The binder covered a largely hydrophobic patch of the quinol monooxygenase YgiN from Kribbella, where target helices lay beside β-strands and an adjoining loop. Glutamate and glutamine side chains offered polar partners among the nonpolar ones.

Target sequence: MSVLMTLRVTGDPTAIEKMGADNGALFKGVIADASSRGLISHHFYGSETEVLVVDEWPDEAAFQAFFESSGPQIEQIMSAAGVTAQPAVEFWRPLEVGDEVG

Starting minibinder, 86 residues: SELEKEKARLLFLVSMYAQLSRKDPAKFEKHIKKEVEKYKNRPEMMEALKEMGREFLEEYGPDAPEPKTFRMSLAQAETLKKLVAQ

The two are predicted to dock like this:
């Protein structure tokens, strides 16, 4: 059973989008490492003042292994986007409610 | 400055390890020992680690505002403080 991971940080969503456009090679390397460790899905979302990363992983340990390998590069990405706040990371188990779409 | 960027990087990594190791004290301790060994001859970096531990211990005091999210437990802050003092 997979898990959902949310990583939330105060930041400017436009700065994240610009950083992604400007630093594709760094993102590609980090995503390749994450994929090698079982990353199932990865998306960024934004509000006015926050950036939310939503991932699906096989389990929490897979994300931990990814972070131990790529943590410095992840920090580099956040710093390049102007993020200075420390993120909040949470893991969620899927629920079977019966109303799922997609 | 470059020193401030290096401190920010260290604090980011420590915060993430605390959150990822919240149920595994030995794993958190292992990560902190690695950072302490890396920076043991860099007083400015060691002071940043000491300050992080002190700030979290003060944050969990009886009059501290409720934290928005989990960042570090009291036990983890004590571990950080102990390891940096060596």
């Amino acid at each position: 059973m997979s898990v959902l991971m949310t990583l939330r940080v105060t930041g400017d969503p436009t700065a994240i989008e610009k950083m992604g456009a400007d630093n594709g090679a760094l993102f590609k390397g980090v995503i390749a490492d994450a994929s090698s460790r079982g990353l199932i899905s990865h998306h960024f979302y934004g509000s006015e003042t926050e950036v939310l990363v939503v991932d699906e992983w096989p389990d929490e340990a897979a994300f931990q292994a990814f972070f131990e390998s790529s943590g410095p590069q992840i920090e580099q990405i956040m710093s390049a986007a102007g993020v200075t706040a420390q993120p909040a990371v949470e893991f969620w188990r899927p629920l079977e409610v019966g109303d799922e779409v997609g | 400055s470059e020193l401030e960027k290096e401190k920010a990087r260290l604090l980011f990594l420590v915060s993430m390890y605390a959150q990822l190791s919240r149920k595994d004290p030995a794993k958190f301790e292992k990560h902190i020992k690695k950072e302490v060994e890396k920076y043991k001859n860099r007083p400015e970096m060691m002071e940043a680690l000491k300050e992080m531990g002190r700030e979290f211990l003060e944050e969990y005091g009886p009059d501290a505002p409720e934290p928005k999210t989990f960042r570090m437990s009291l036990a983890q802050a004590e571990t950080l403080k102990k390891l940096v003092a060596q």

All structures and binding outcomes here were predicted by computer, and none was measured. Each trial mutated the parent sequence, meaning the best binder up to that point.

## Trial 1: Leu13Gly/Met16Arg/Met52Phe

Following Leu13Gly/Met16Arg/Met52Phe, the binder was predicted to bind far less tightly, and the mutations were dropped. Binder Leu13 had rested on target Phe67 and Gly71, and Met16 among target Leu7, Phe63, Phe67, Pro87 and Val89. The variant could not be placed reliably. Burying a charge or loosening the first helix with glycine could explain this, though no mutation was tested alone.

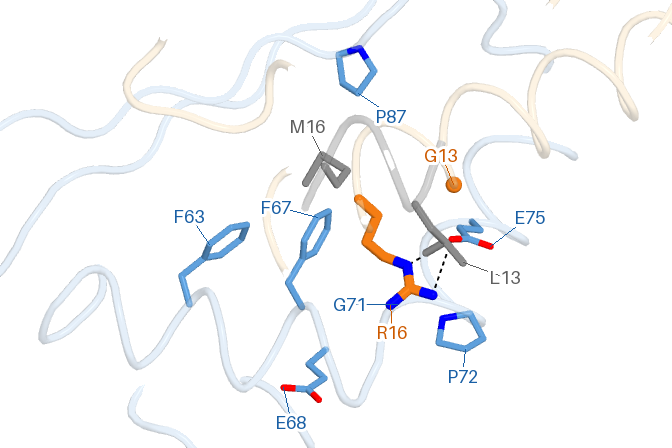
Met16Arg and Leu13Gly, with old side chains gray, new ones orange, and target residues including Phe63, Phe67 and Pro87 blue. In every panel, a dashed line is a polar contact in that particular model; the text follows the consensus of the predictions, so the two can differ.

## Trial 2: Arg9Leu/Thr69Asn

Against the parent sequence, Arg9Leu/Thr69Asn was predicted to be better and was carried forward. Binder position 9 traded a salt bridge with target Glu75 for packing against Pro72 and Glu75, while loop position 69 lost its contact with target Ala88. Nonpolar packing may have suited position 9, but the two effects were not separated.

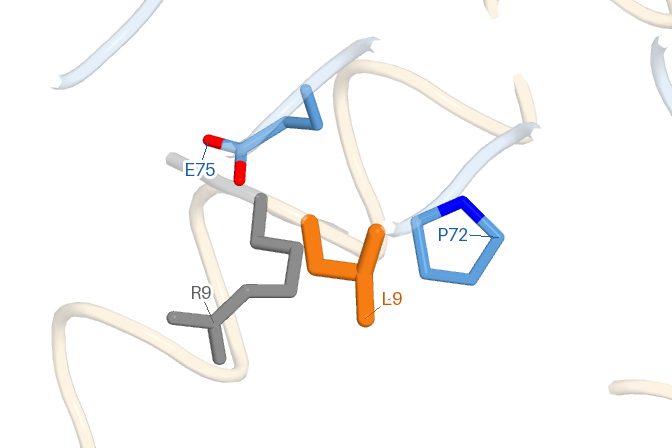
Arg9Leu beside target Pro72 and Glu75.

## Trial 3: Leu20Ile

Here Leu20Ile lowered predicted binding and was not kept. Isoleucine still met target Phe63, Gln64 and Phe67, and its backbone hydrogen-bonded to Gln64, but it lost leucine's contact with target Phe91. Branching closer to the backbone probably fitted this aromatic cluster less well.

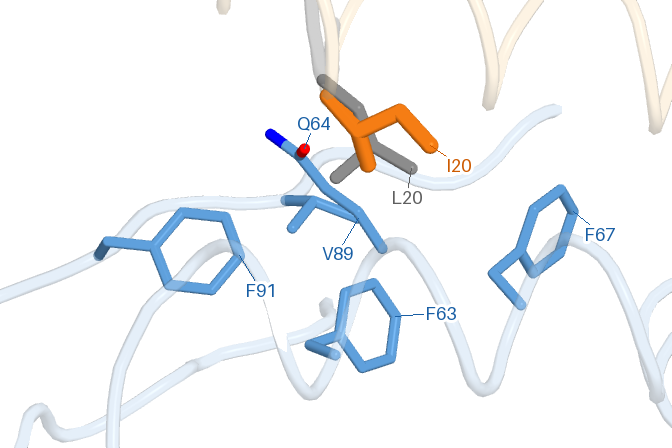
Leu20Ile with target Phe63, Gln64, Phe67, Val89 and Phe91.

## Trial 4: Leu9Met/Leu13Ser/Met52Ile

With Leu9Met/Leu13Ser/Met52Ile, the binder was expected to bind more tightly, and it became the parent sequence. Long, flexible Met9 lay against target Glu75, Met78, Ser79 and Val83. Binder Ser13 exchanged leucine's packing for a hydrogen bond to target Glu75, while position 52 stayed off the interface. The first helix also gained contacts with target Thr84, Gln86 and Pro87, suggesting that the mutations together seated it better along the loop.

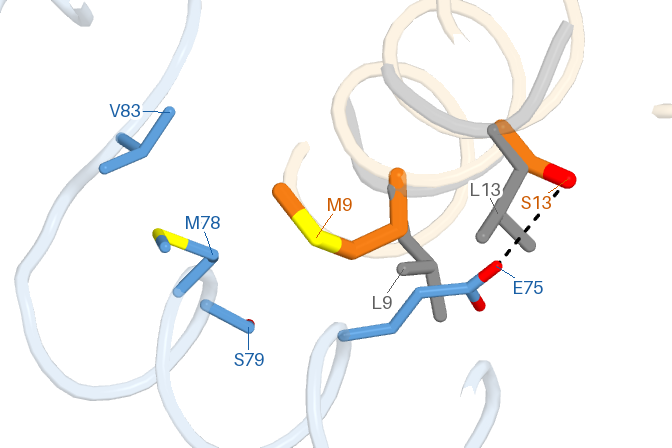
Leu9Met and Leu13Ser near target Glu75, Met78, Ser79 and Val83, with the old binder overlaid on the new pose.

## Trial 5: Met9Asn/Ser21Ala/Lys27Ala

Compared with the parent sequence, Met9Asn/Ser21Ala/Lys27Ala was computed to be worse and was set aside. Binder Asn9 only grazed target Glu75 and Ser79, Ala21 lost a faint contact with target Gln64, and Ala27 could not replace lysine's salt bridge to target Glu68. The lost packing, the lost charge pair or both may have been responsible.

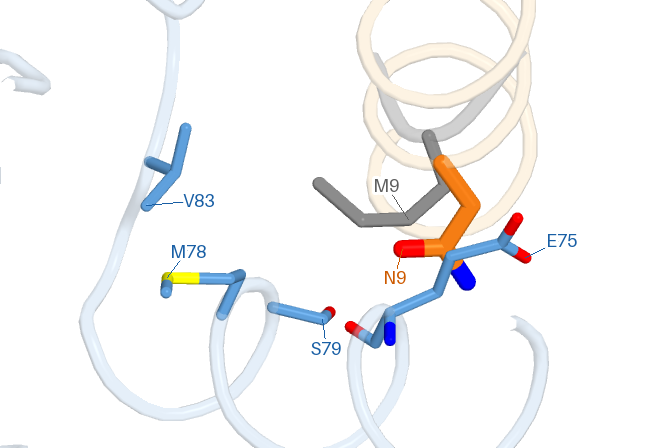
Met9Asn with target Glu75, Met78, Ser79 and Val83.

## Trial 6: Tyr60Asn

Here Tyr60Asn kept predicted binding about steady, so the parent sequence stood. Neither side chain made a lasting target contact from this position in the binder's third helix, consistent with the neutral result.

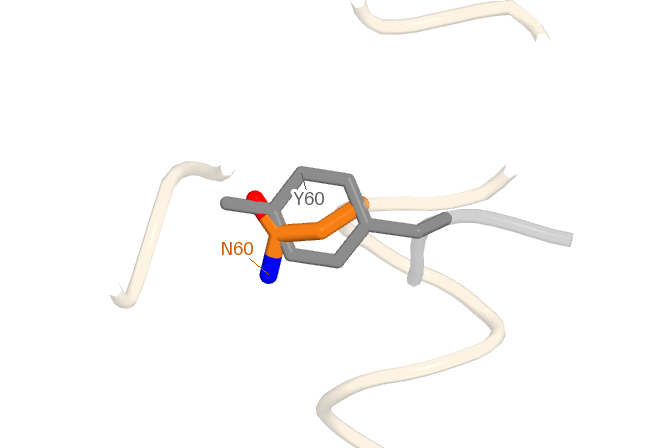
Tyr60Asn, with no target residue near enough to be drawn.

## Trial 7: Glu58Lys

Following Glu58Lys, the binder was predicted to hold the target more tightly, and the mutation was kept. Neither residue had a steady target partner, so the contacts did not explain the gain. A positive charge might have complemented the acidic target from a distance.

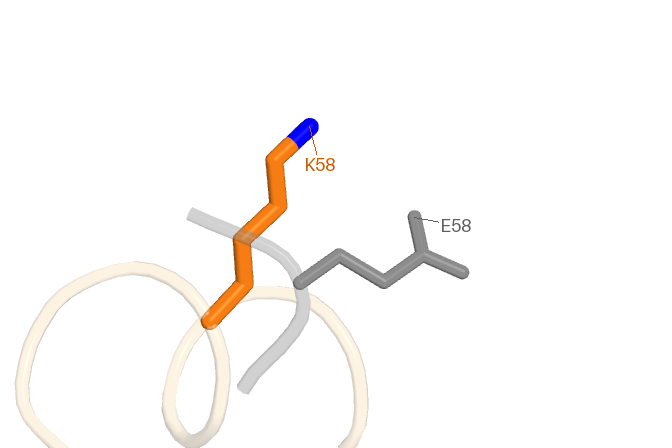
Glu58Lys, with the old binder overlaid on the new pose and no target residue close enough to show.

## Trial 8: Ser21Leu/Lys27Val

Relative to the parent sequence, Ser21Leu/Lys27Val was modelled as roughly equivalent and was not adopted. Binder Leu21 took over packing against target Gln64 from binder Leu20, and Val27 gave up the salt bridge to target Glu68. Binder Glu59 meanwhile gained a hydrogen bond to target Gln86, so gains and losses may have cancelled.

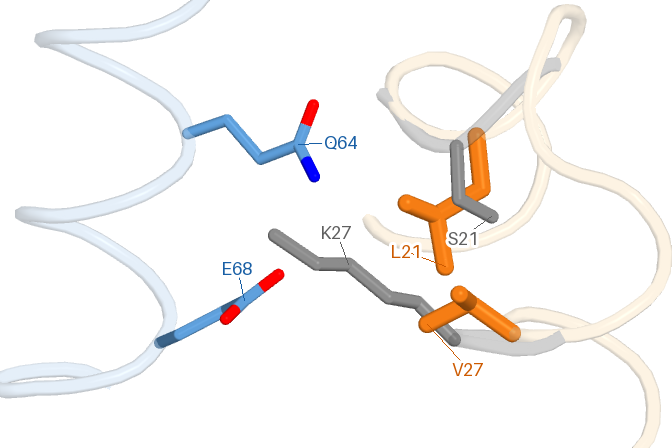
Lys27Val and Ser21Leu beside target Gln64 and Glu68.

## Trial 9: Phe56Leu

Here Phe56Leu raised predicted binding and entered the parent sequence. In the binder's third helix, phenylalanine had pressed against target Gln86, which leucine only brushed. However, binder Glu55 gained a hydrogen bond to that glutamine, and binder Asn69 reached target Ala88 and the Val89 backbone. The smaller side chain perhaps let these other residues settle closer.

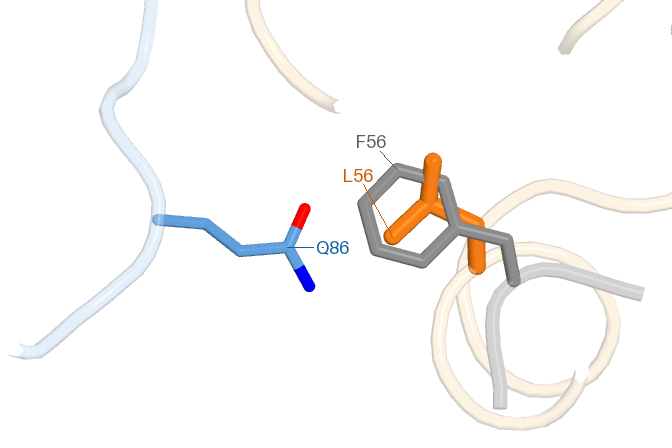
Phe56Leu beside target Gln86.

## Trial 10: Tyr60Asn

With Tyr60Asn in this background, the binder was expected to bind more tightly, and the mutation was retained. Tyrosine had skimmed target Gln86, whereas asparagine's amide hydrogen-bonded to it. Binder Leu20 also reached target Val89, although the hydrogen bonds from binder Glu55 and Asn69 disappeared. The same mutation had been neutral in trial 6, so the intervening changes at binder positions 56 and 58 had probably brought a partner within reach.

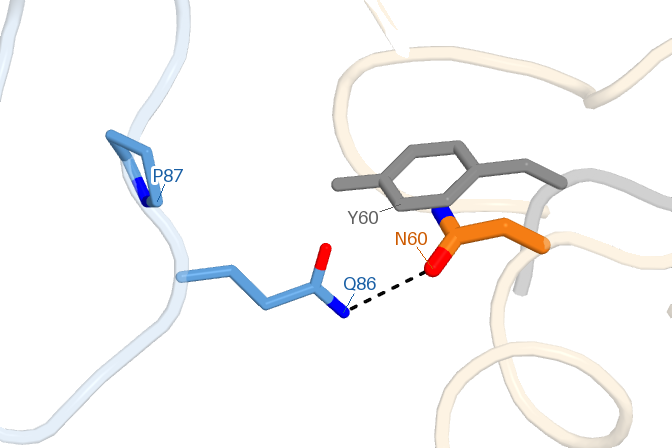
Tyr60Asn near target Gln86 and Pro87.

## Trial 11: Leu11Lys/Phe12His/Phe70His

Against the parent sequence, Leu11Lys/Phe12His/Phe70His was predicted to be far worse and was discarded. Binder Lys11 lost leucine's close fit against target Ala85 and Gln86. Binder His12 hydrogen-bonded to target Glu75 but no longer reached Phe67 or Ile74, and binder Met9 left target Met78 and Val83. New hydrogen bonds from binder His70 to target Val89 and Glu90 apparently could not repay the lost hydrophobic packing.

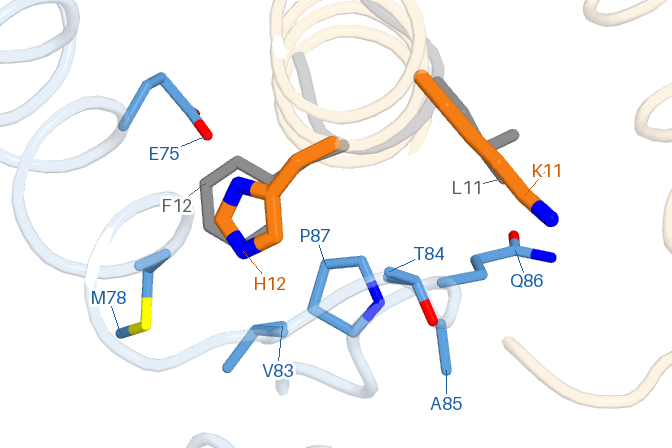
Phe12His and Leu11Lys with target residues including Glu75, Met78, Gln86 and Pro87.

## Trial 12: Lys5Glu

Here Lys5Glu left computed binding about the same and was not carried forward. Both side chains made only glancing contact with target Ser79, which suggested that charge mattered little at this edge of the interface.

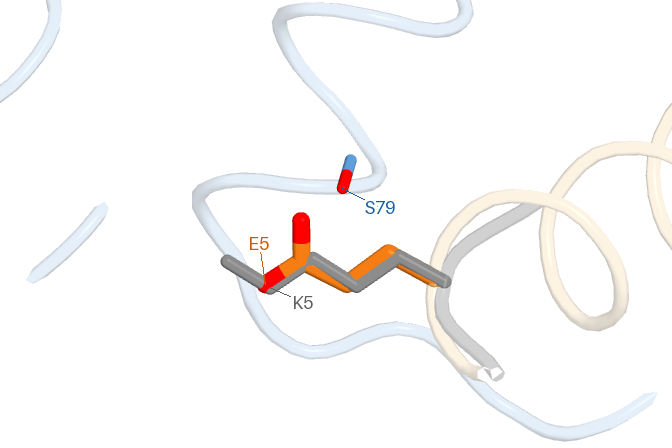
Lys5Glu near target Ser79.

## Trial 13: Phe12Asp

Following Phe12Asp, the binder was predicted to bind far less tightly, and the parent sequence stayed. Binder Phe12 had nestled among target Phe67, Ile74, Glu75, Met78 and Pro87, while the aspartate variant had no dependable bound structure. A short, charged side chain would be expected to leave this mostly nonpolar pocket unfilled and to repel target Glu75.

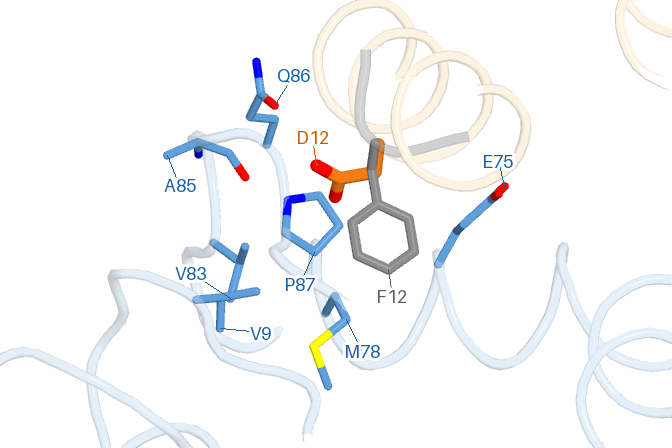
Phe12Asp with target residues including Val9, Glu75, Met78 and Pro87.

## Trial 14: Phe12Trp/Lys27Leu

Set beside the parent sequence, Phe12Trp/Lys27Leu was modelled as worse and was dropped. Binder Trp12 newly reached target Leu7, Val9 and Val83 but lost Ile74, and binder Ala8 parted from target Thr84. Binder Leu27 replaced the salt bridge with packing against target Gln64 and Glu68. The larger ring may have displaced the helix, though either mutation could have contributed.

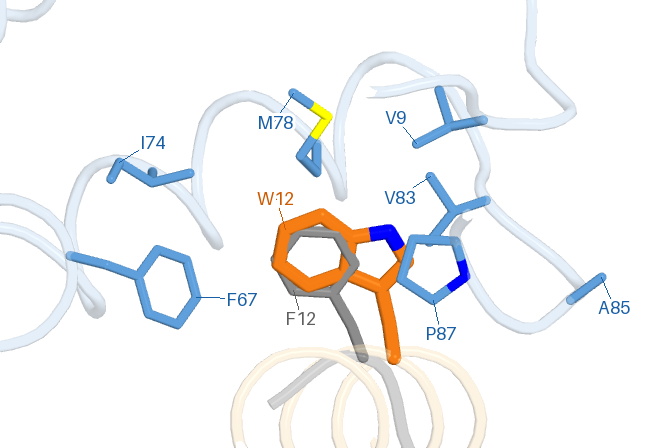
Phe12Trp with target residues including Val9, Phe67, Ile74, Met78 and Val83.

## Trial 15: Phe12Leu/Leu20Val/Lys27His

Here Phe12Leu/Leu20Val/Lys27His lowered predicted binding sharply and was rejected. Binder Leu12 met only target Met78 and Ser79, and Val20 fell short of target Val89 and Phe91. Binder His27 held target Glu68 by a hydrogen bond instead of a salt bridge. Shrinking two hydrophobic side chains together probably left the interface underfilled.

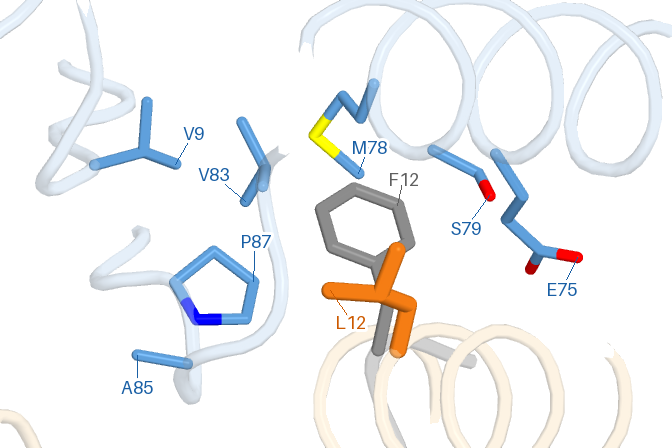
Phe12Leu with target residues including Glu75, Met78, Ser79 and Pro87.

## Trial 16: Leu20Tyr

After Leu20Tyr, the binder was expected to bind less tightly, so leucine stayed. Tyrosine kept target Phe63, Gln64 and Phe67 as partners but lost Val89 and Phe91, and new hydrogen bonds to target Gln64 apparently did not compensate. Isoleucine and valine had also missed target Phe91, suggesting that leucine's shape mattered more than bulk.

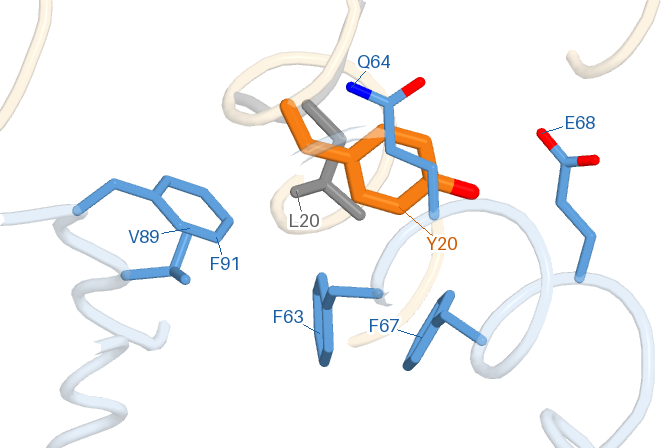
Leu20Tyr with target residues including Phe63, Gln64, Phe67, Val89 and Phe91.

## The resulting design

The best design came from trial 10 and was predicted to bind far better than the start. It carried Arg9Met/Leu13Ser/Met52Ile/Phe56Leu/Glu58Lys/Tyr60Asn/Thr69Asn.

Final sequence: SELEKEKAMLLFSVSMYAQLSRKDPAKFEKHIKKEVEKYKNRPEMMEALKEIGRELLKENGPDAPEPKNFRMSLAQAETLKKLVAQ

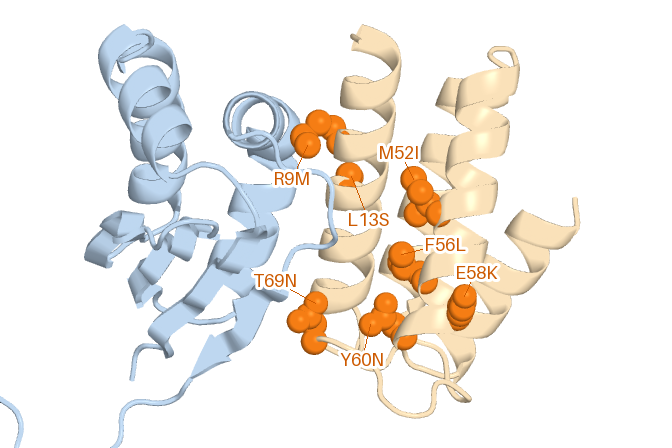
The whole final complex, with the target pale blue, the binder pale orange, and side chains that differ from the start as orange spheres.

The predictions favored a binder whose first helix laid well-fitted hydrophobic side chains along the target. These were Met9 against target Met78 and Val83, Phe12 between target Phe67, Ile74, Met78 and Pro87, Met16 against target Leu7, Phe63 and Val89, and Leu20 reaching target Phe91. Around them, the favored design met target Gln86 with packing from binder Leu11 and Leu56 and hydrogen bonds from binder Ser15, Glu59 and Asn60, while binder Gln19 bonded to the backbone of target Pro87 and Val89. Lysine was preferred to glutamate at binder position 58, whereas the salt bridge from binder Lys27 to target Glu68 appeared replaceable.

The predictions disfavored variants that put polar or charged residues into the hydrophobic row, and also those that resized or reshaped binder Phe12 or Leu20, even when they gained hydrogen bonds elsewhere.